Biochemist: The target is a thioredoxin from Haloplanus: MTVRLLDFYADWCGPCDAQEPILEELLADYEGVELTKIDVDQDQDTANEYQVQSLPTVVVENDDGIVDRFVGVTQRPDIEDALQRAGV

The starting binder is an antibody Fv, with its heavy chain (HC) and light chain (LC) each numbered sequentially: VH: QVQLVESGGGVVQPGRSLRLSCAASGFTFYLVAMHWVRQAPGKGLEWVALISSYGDRKYYSDSVKGRFTISRDNSKNTLYLQLKSLRPDDTAVYYCVGLQLLESVGLQTHWGQGTLVTVSS VL: DIQMTQSPSSLSASIGDRVTITCRASRHININLNWYQHKPGRAPKLLIYEASSLEAGVPSRFSGSGSGTDFTFTISSLQPEDFATYYCQQDFSNPWAFGGGTKVDIK

Structure prediction before any mutation:
Amino acid sequence: MTVRLLDFYADWCGPCDAQEPILEELLADYEGVELTKIDVDQDQDTANEYQVQSLPTVVVENDDGIVDRFVGVTQRPDIEDALQRAGV
Amino acid sequence: QVQLVESGGGVVQPGRSLRLSCAASGFTFYLVAMHWVRQAPGKGLEWVALISSYGDRKYYSDSVKGRFTISRDNSKNTLYLQLKSLRPDDTAVYYCVGLQLLESVGLQTHWGQGTLVTVSS
Amino acid sequence: DIQMTQSPSSLSASIGDRVTITCRASRHININLNWYQHKPGRAPKLLIYEASSLEAGVPSRFSGSGSGTDFTFTISSLQPEDFATYYCQQDFSNPWAFGGGTKVDIK
């Protein structure tokens, strides 16, 4: 079971500057979780595929699909709960 | 408790340089995006610059772009602002400001007490 | 860049009065708006973050509301220690932008 954490951001997004380090620190504690950063200004197709309309957006997914979606700055415990439900 | 302590301000002539420092303690510095904000005498607050937590992204206001350089040393818990080609209108109190997502609380700013830069001929 | 229009620029009020300050963003900023109290010789003090959330240790007479472009800050019952200049600030987009400030004088 591959677990992925998708971080949708843009350079103009102020709150994204606070979200990024939370994700990086979290992933240092988890093996088998892959972080993918998606700059919505450079990859609009992926942002559209995941229906991202607001930033930051964090998506947790596994081989069965999207497990959870978080819109806005999201606390580490909420992301960890989604990772556990995804199979971490 | 969070502390941010600025230093390096002083009185300088136009065209000269200064380096401001901000010593951080009471939080995990390398997880926090850092900003400089200034206030000229009798004026409001003006954003100056931002550096991301890893230091790989830096942004500047148009008024300082090309003259000021923001940097950080995460091993020393220190934020820097190099001020070059100073002008009288750079005279201000300079604050370092951290933007931190606090668990169970939310997205908050932390401010230092400021350091005064005076640029006069 | 986003511009923040804050009003009024100054006001005078009596102890116990309700004080209201408004801030308008030139573009949609969701709830990414902070309110600060600034007294001479001190650093700005964060009072309200995310438009309406009260910072720890801030008295409940302070409140904020709004989303999108129109935001309101209220002191429900003005106290002597509330004389200061108040600023709104957006952190939705880089660069940050501050309102012009509102000086509150107490009589």

Where does it sit?

Structural biologist: It covers the target's D11–C13 loop, the helical stretch from G14 to E25, and the V73–Q75 loop. The HC faces the acidic helix and reaches V73 and Q75, while LC CDR3 runs along target D11–G14. All structures and binding effects here come from prediction, not laboratory measurement.

Biochemist: What does LC D91L do?

Structural biologist: It is expected to enhance affinity greatly, and becomes the parent sequence. Both aspartate and leucine at this CDR3 position only graze target G14 and P15, so contacts don't explain the gain. Removing a negative charge near an acidic target may help.

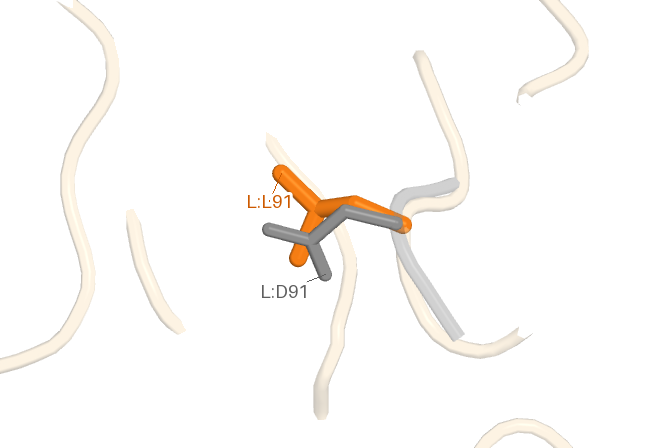
LC D91L is shown with no target residue close enough to draw; close-ups show old side chains in gray, new ones in orange and target residues in blue. In every panel, a dashed line is a polar contact in that particular model; the text follows the consensus of the predictions, so the two can differ.

Biochemist: And LC F92N, next door?

Structural biologist: Predicted binding is improved, so this is carried forward too. Phenylalanine's contact with target W12 is lost, but the main-chain hydrogen bond to target G14 remains. The ring seems dispensable, though why asparagine does better is unclear.

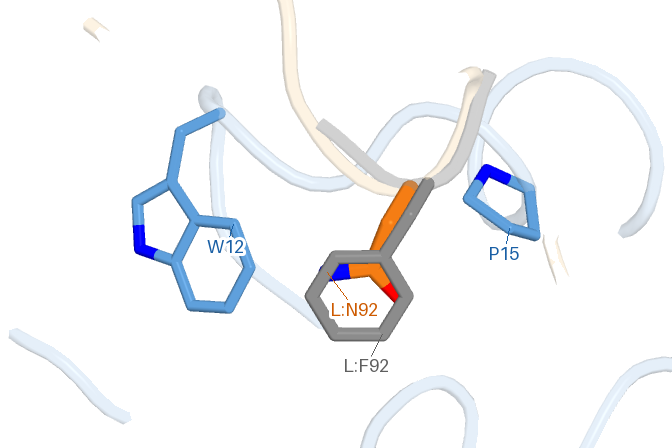
LC F92N is shown with target W12 and P15.

Biochemist: How about HC L101G, in CDR3?

Structural biologist: That is a much poorer predicted binder. Leucine rests against target I22, V73 and Q75, whereas glycine keeps no stable contact. HC S53 also loses target P21, and HC L102 its backbone hydrogen bond to target Q75. HC L99 newly meets target D17, but that apparently cannot offset losing the nonpolar side chain and perhaps loosening the loop.

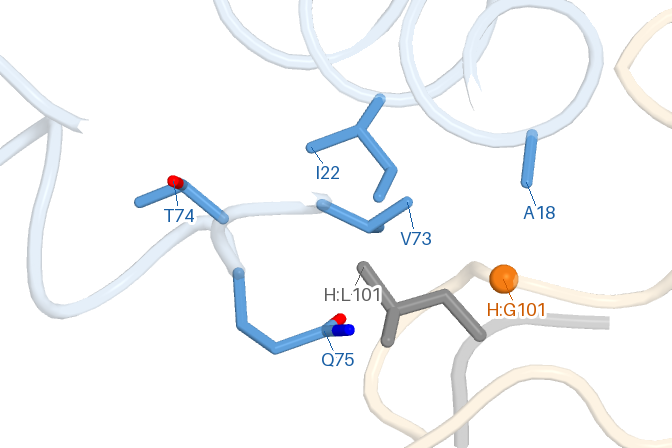
HC L101G is shown with target A18, I22, V73, T74 and Q75.

Biochemist: What happens with HC L31P?

Structural biologist: Predicted binding is sharply reduced. This CDR1 leucine lies against target P21 and E25, and with proline the complex cannot be modelled reliably. Proline may both shorten that reach and distort the loop.

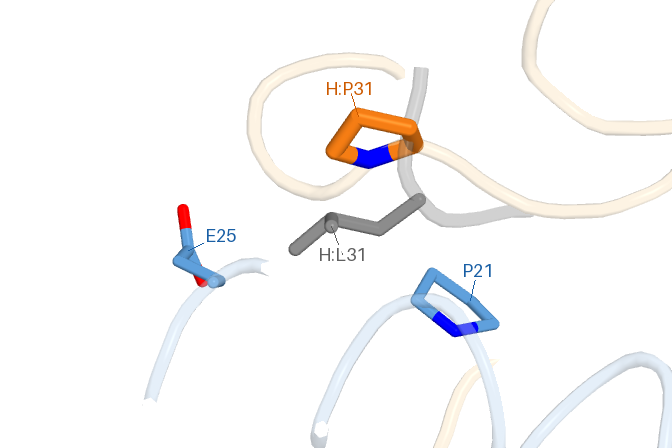
HC L31P, laid onto the parent's pose, is shown with target P21 and E25.

Biochemist: And HC S104Y?

Structural biologist: It is expected to reduce affinity severely. The CDR3 serine only brushes target Q75, and the tyrosine design has no dependable placement. A large ring may not fit here, but that is a guess.

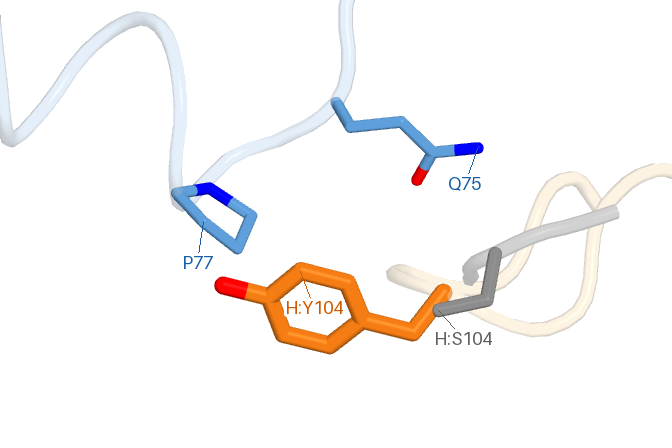
HC S104Y, laid onto the parent's pose, is shown with target Q75 and P77.

Biochemist: What about LC N92K?

Structural biologist: Predicted binding drops steeply. The main-chain bond to target G14 survives, but the antibody settles differently. Lysine gains no salt bridge, so the target's overall acidity seems no help to a positive charge here.

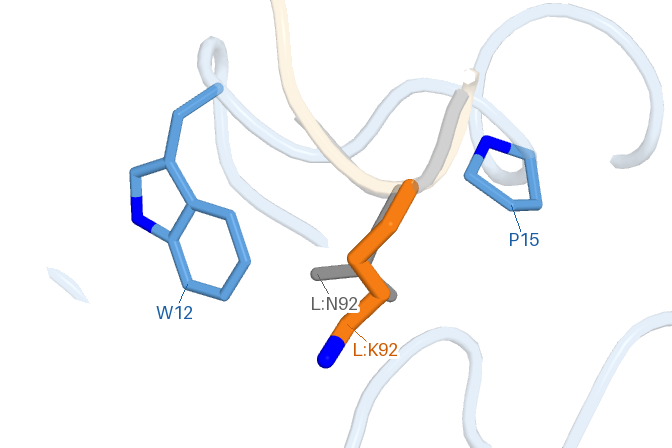
LC N92K is shown with target W12 and P15.

Biochemist: How does HC Y30H fare?

Structural biologist: It makes a far poorer predicted binder. The CDR1 tyrosine hydrogen-bonds to target E25, while histidine merely skims target D45 in an altered binding position. The shorter side chain probably cannot stand in for the hydroxyl.

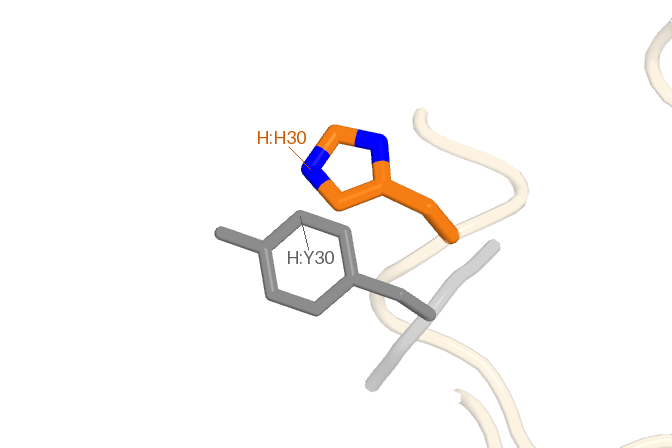
HC Y30H is shown with the parent laid onto the new pose and no target residue close enough to draw.

Biochemist: And HC L50N, in CDR2?

Structural biologist: Predicted binding is reduced. Either residue makes only marginal contact with target D17, so the interface offers little explanation. Leucine may support the surrounding antibody loops better than a polar amide does.

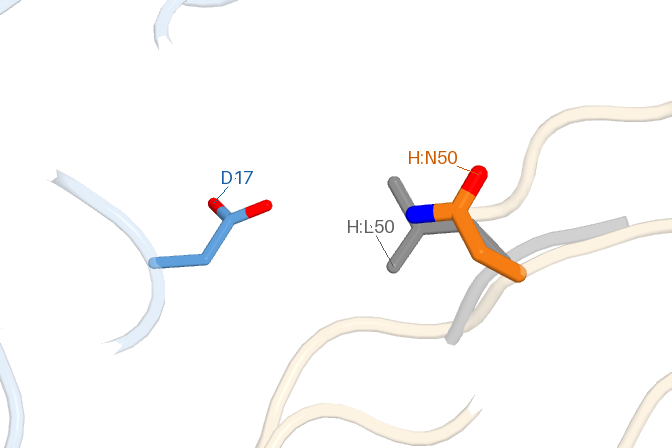
HC L50N is shown with target D17.

Biochemist: What does HC Y54E do?

Structural biologist: It is expected to reduce affinity greatly. In the parent sequence, this CDR2 tyrosine lightly touches target P21 and E24. Glutamate holds no lasting contact and the antibody moves, plausibly through repulsion from target E20, E24 and E25.

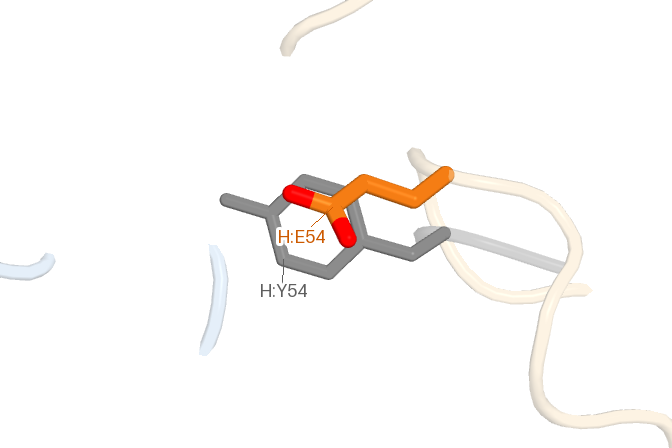
HC Y54E is shown with the parent laid onto the new pose and no target residue close enough to draw.

Biochemist: And HC L102P?

Structural biologist: That design is a much poorer predicted binder. This CDR3 leucine hydrogen-bonds to target Q75 through its backbone, and the proline design yields no trustworthy complex. Proline lacks an amide hydrogen and restricts the backbone, either of which could break that bond.

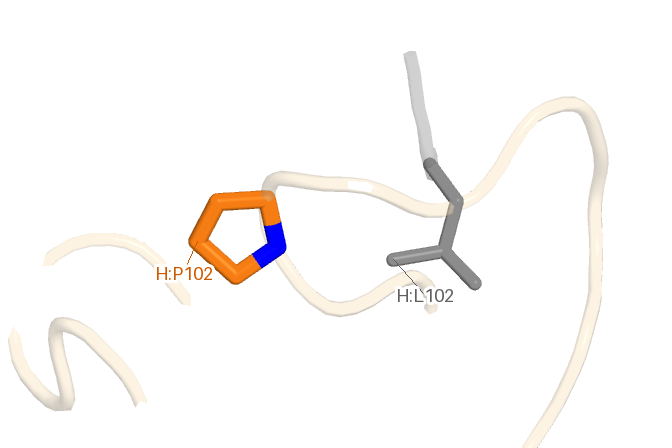
HC L102P is laid onto the parent's pose, with no target residue close enough to draw.

Biochemist: How about LC S93F?

Structural biologist: It is expected to enhance affinity, and joins D91L/F92N in the parent sequence. Serine scarcely reaches target W12 and G14, whereas phenylalanine lies against W12. Covering that tryptophan with an aromatic ring is the likely benefit.

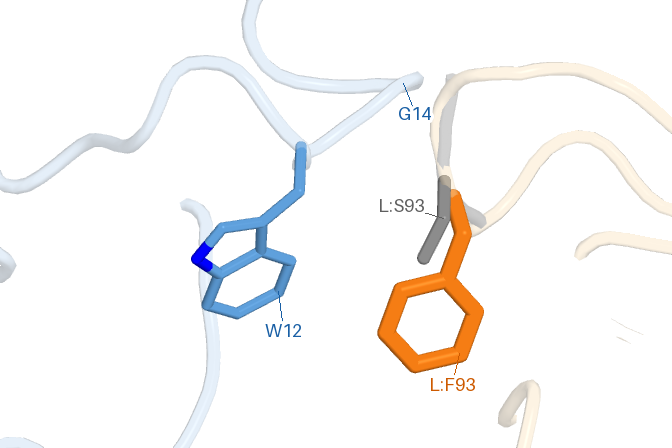
LC S93F is shown with target W12 and G14.

Biochemist: What happens with LC N94H?

Structural biologist: Predicted binding is greatly reduced. Like asparagine, histidine hydrogen-bonds to target D17 and the backbones of target D11 and W12, and rests against W12. It adds contact with target G14, while HC A33 loses target D17. Such modest changes hardly explain the drop, though the ring may crowd a snug polar site.

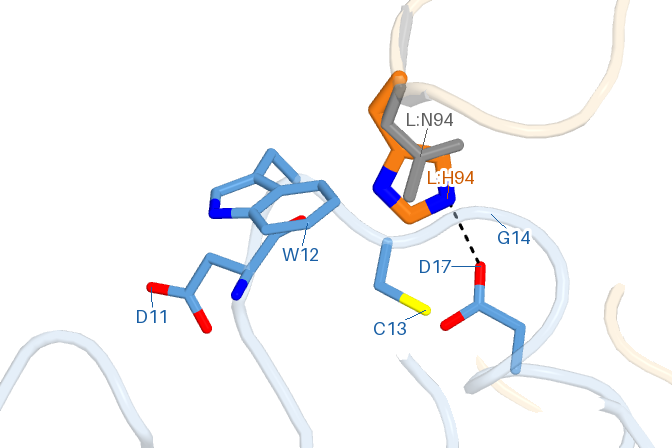
LC N94H is shown with target D11, W12, C13, G14 and D17.

Biochemist: And HC L107Y, in CDR3?

Structural biologist: It gives a far poorer predicted binder. Leucine contacts target P15, and tyrosine extends this to target A18 and V73. HC L101 also picks up target I22, but HC A33 loses target D17. The extra bulk may unsettle the fit elsewhere, so broader contact need not help.

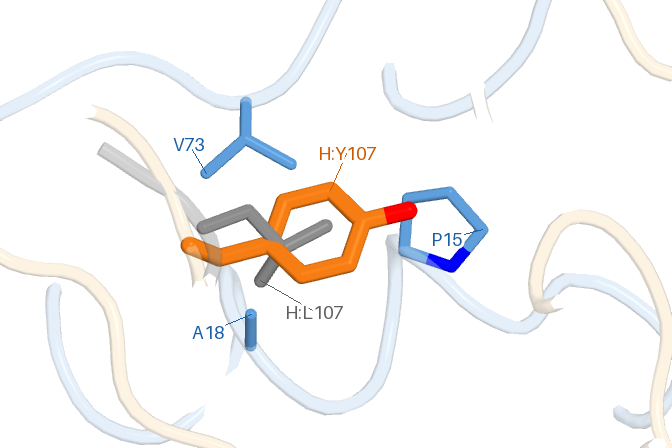
HC L107Y is shown with target P15, A18 and V73.

Biochemist: What about HC L101R?

Structural biologist: It is expected to reduce affinity sharply. Arginine keeps leucine's contacts with target V73 and Q75 and forms a backbone hydrogen bond to Q75, but HC L102 loses its own. Taken with the glycine design, this suggests the spot suits a medium-sized nonpolar side chain.

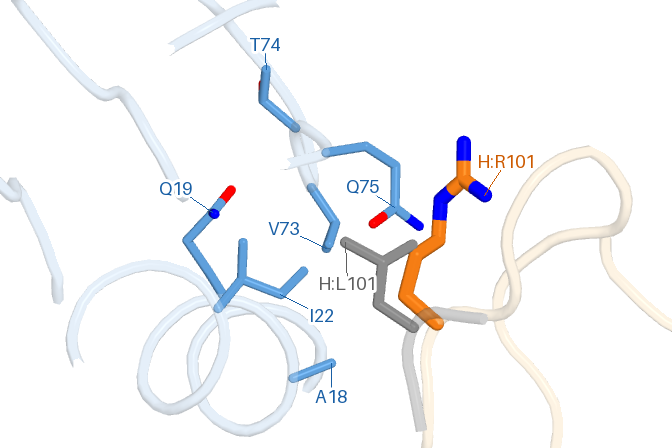
HC L101R is shown with target A18, Q19, I22, V73, T74 and Q75.

Biochemist: And LC N92Y?

Structural biologist: Predicted binding is essentially unchanged, so the parent sequence stays. Tyrosine keeps the main-chain bond to target G14, adds contact with target W12 and P15, and hydrogen-bonds to the backbone of target L55, all for no net gain. Across the residues tried here, uncharged polarity seems to matter more than size.

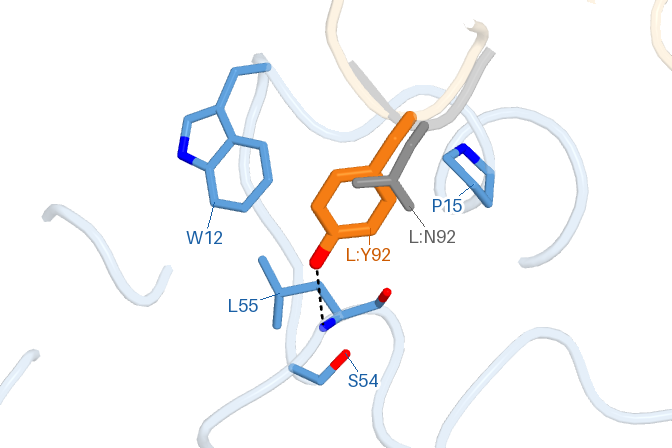
LC N92Y is shown with target W12, P15, S54 and L55.

Biochemist: Which design is best overall?

Structural biologist: LC D91L/F92N/S93F, with the HC unchanged, is a far better predicted binder than the start, and its interface is modelled with confidence. Its sequence is: VH: QVQLVESGGGVVQPGRSLRLSCAASGFTFYLVAMHWVRQAPGKGLEWVALISSYGDRKYYSDSVKGRFTISRDNSKNTLYLQLKSLRPDDTAVYYCVGLQLLESVGLQTHWGQGTLVTVSS VL: DIQMTQSPSSLSASIGDRVTITCRASRHININLNWYQHKPGRAPKLLIYEASSLEAGVPSRFSGSGSGTDFTFTISSLQPEDFATYYCQQLNFNPWAFGGGTKVDIK

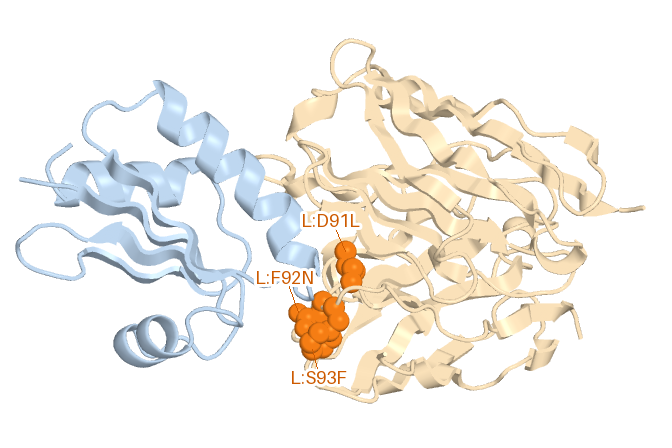
The final complex shows the target in pale blue and the binder in pale orange, with side chains that differ from the start as orange spheres.

Biochemist: So what does this target want from a binder?

Structural biologist: Around target W12 and G14, the predictions favor leucine over aspartate at LC 91, an uncharged polar residue at LC 92, phenylalanine at LC 93 and a compact asparagine at LC 94. They favor leucines at HC 31, 101 and 107, against target P21, V73 and P15 respectively, with leucine also kept at HC 50 and the HC L102 backbone free to bond to target Q75.

The target's acidic residues pair with HC Y30 at E25, HC R57 at D17 and E20, and HC Y59 at D11, although those last two binder positions are not varied here. The predictions disfavor glutamate in place of HC Y54, positive charge at LC 92 or HC 101, glycine at HC 101, proline at HC 31 or 102, histidine at HC 30 or LC 94, and bulky tyrosine at HC 104 or 107.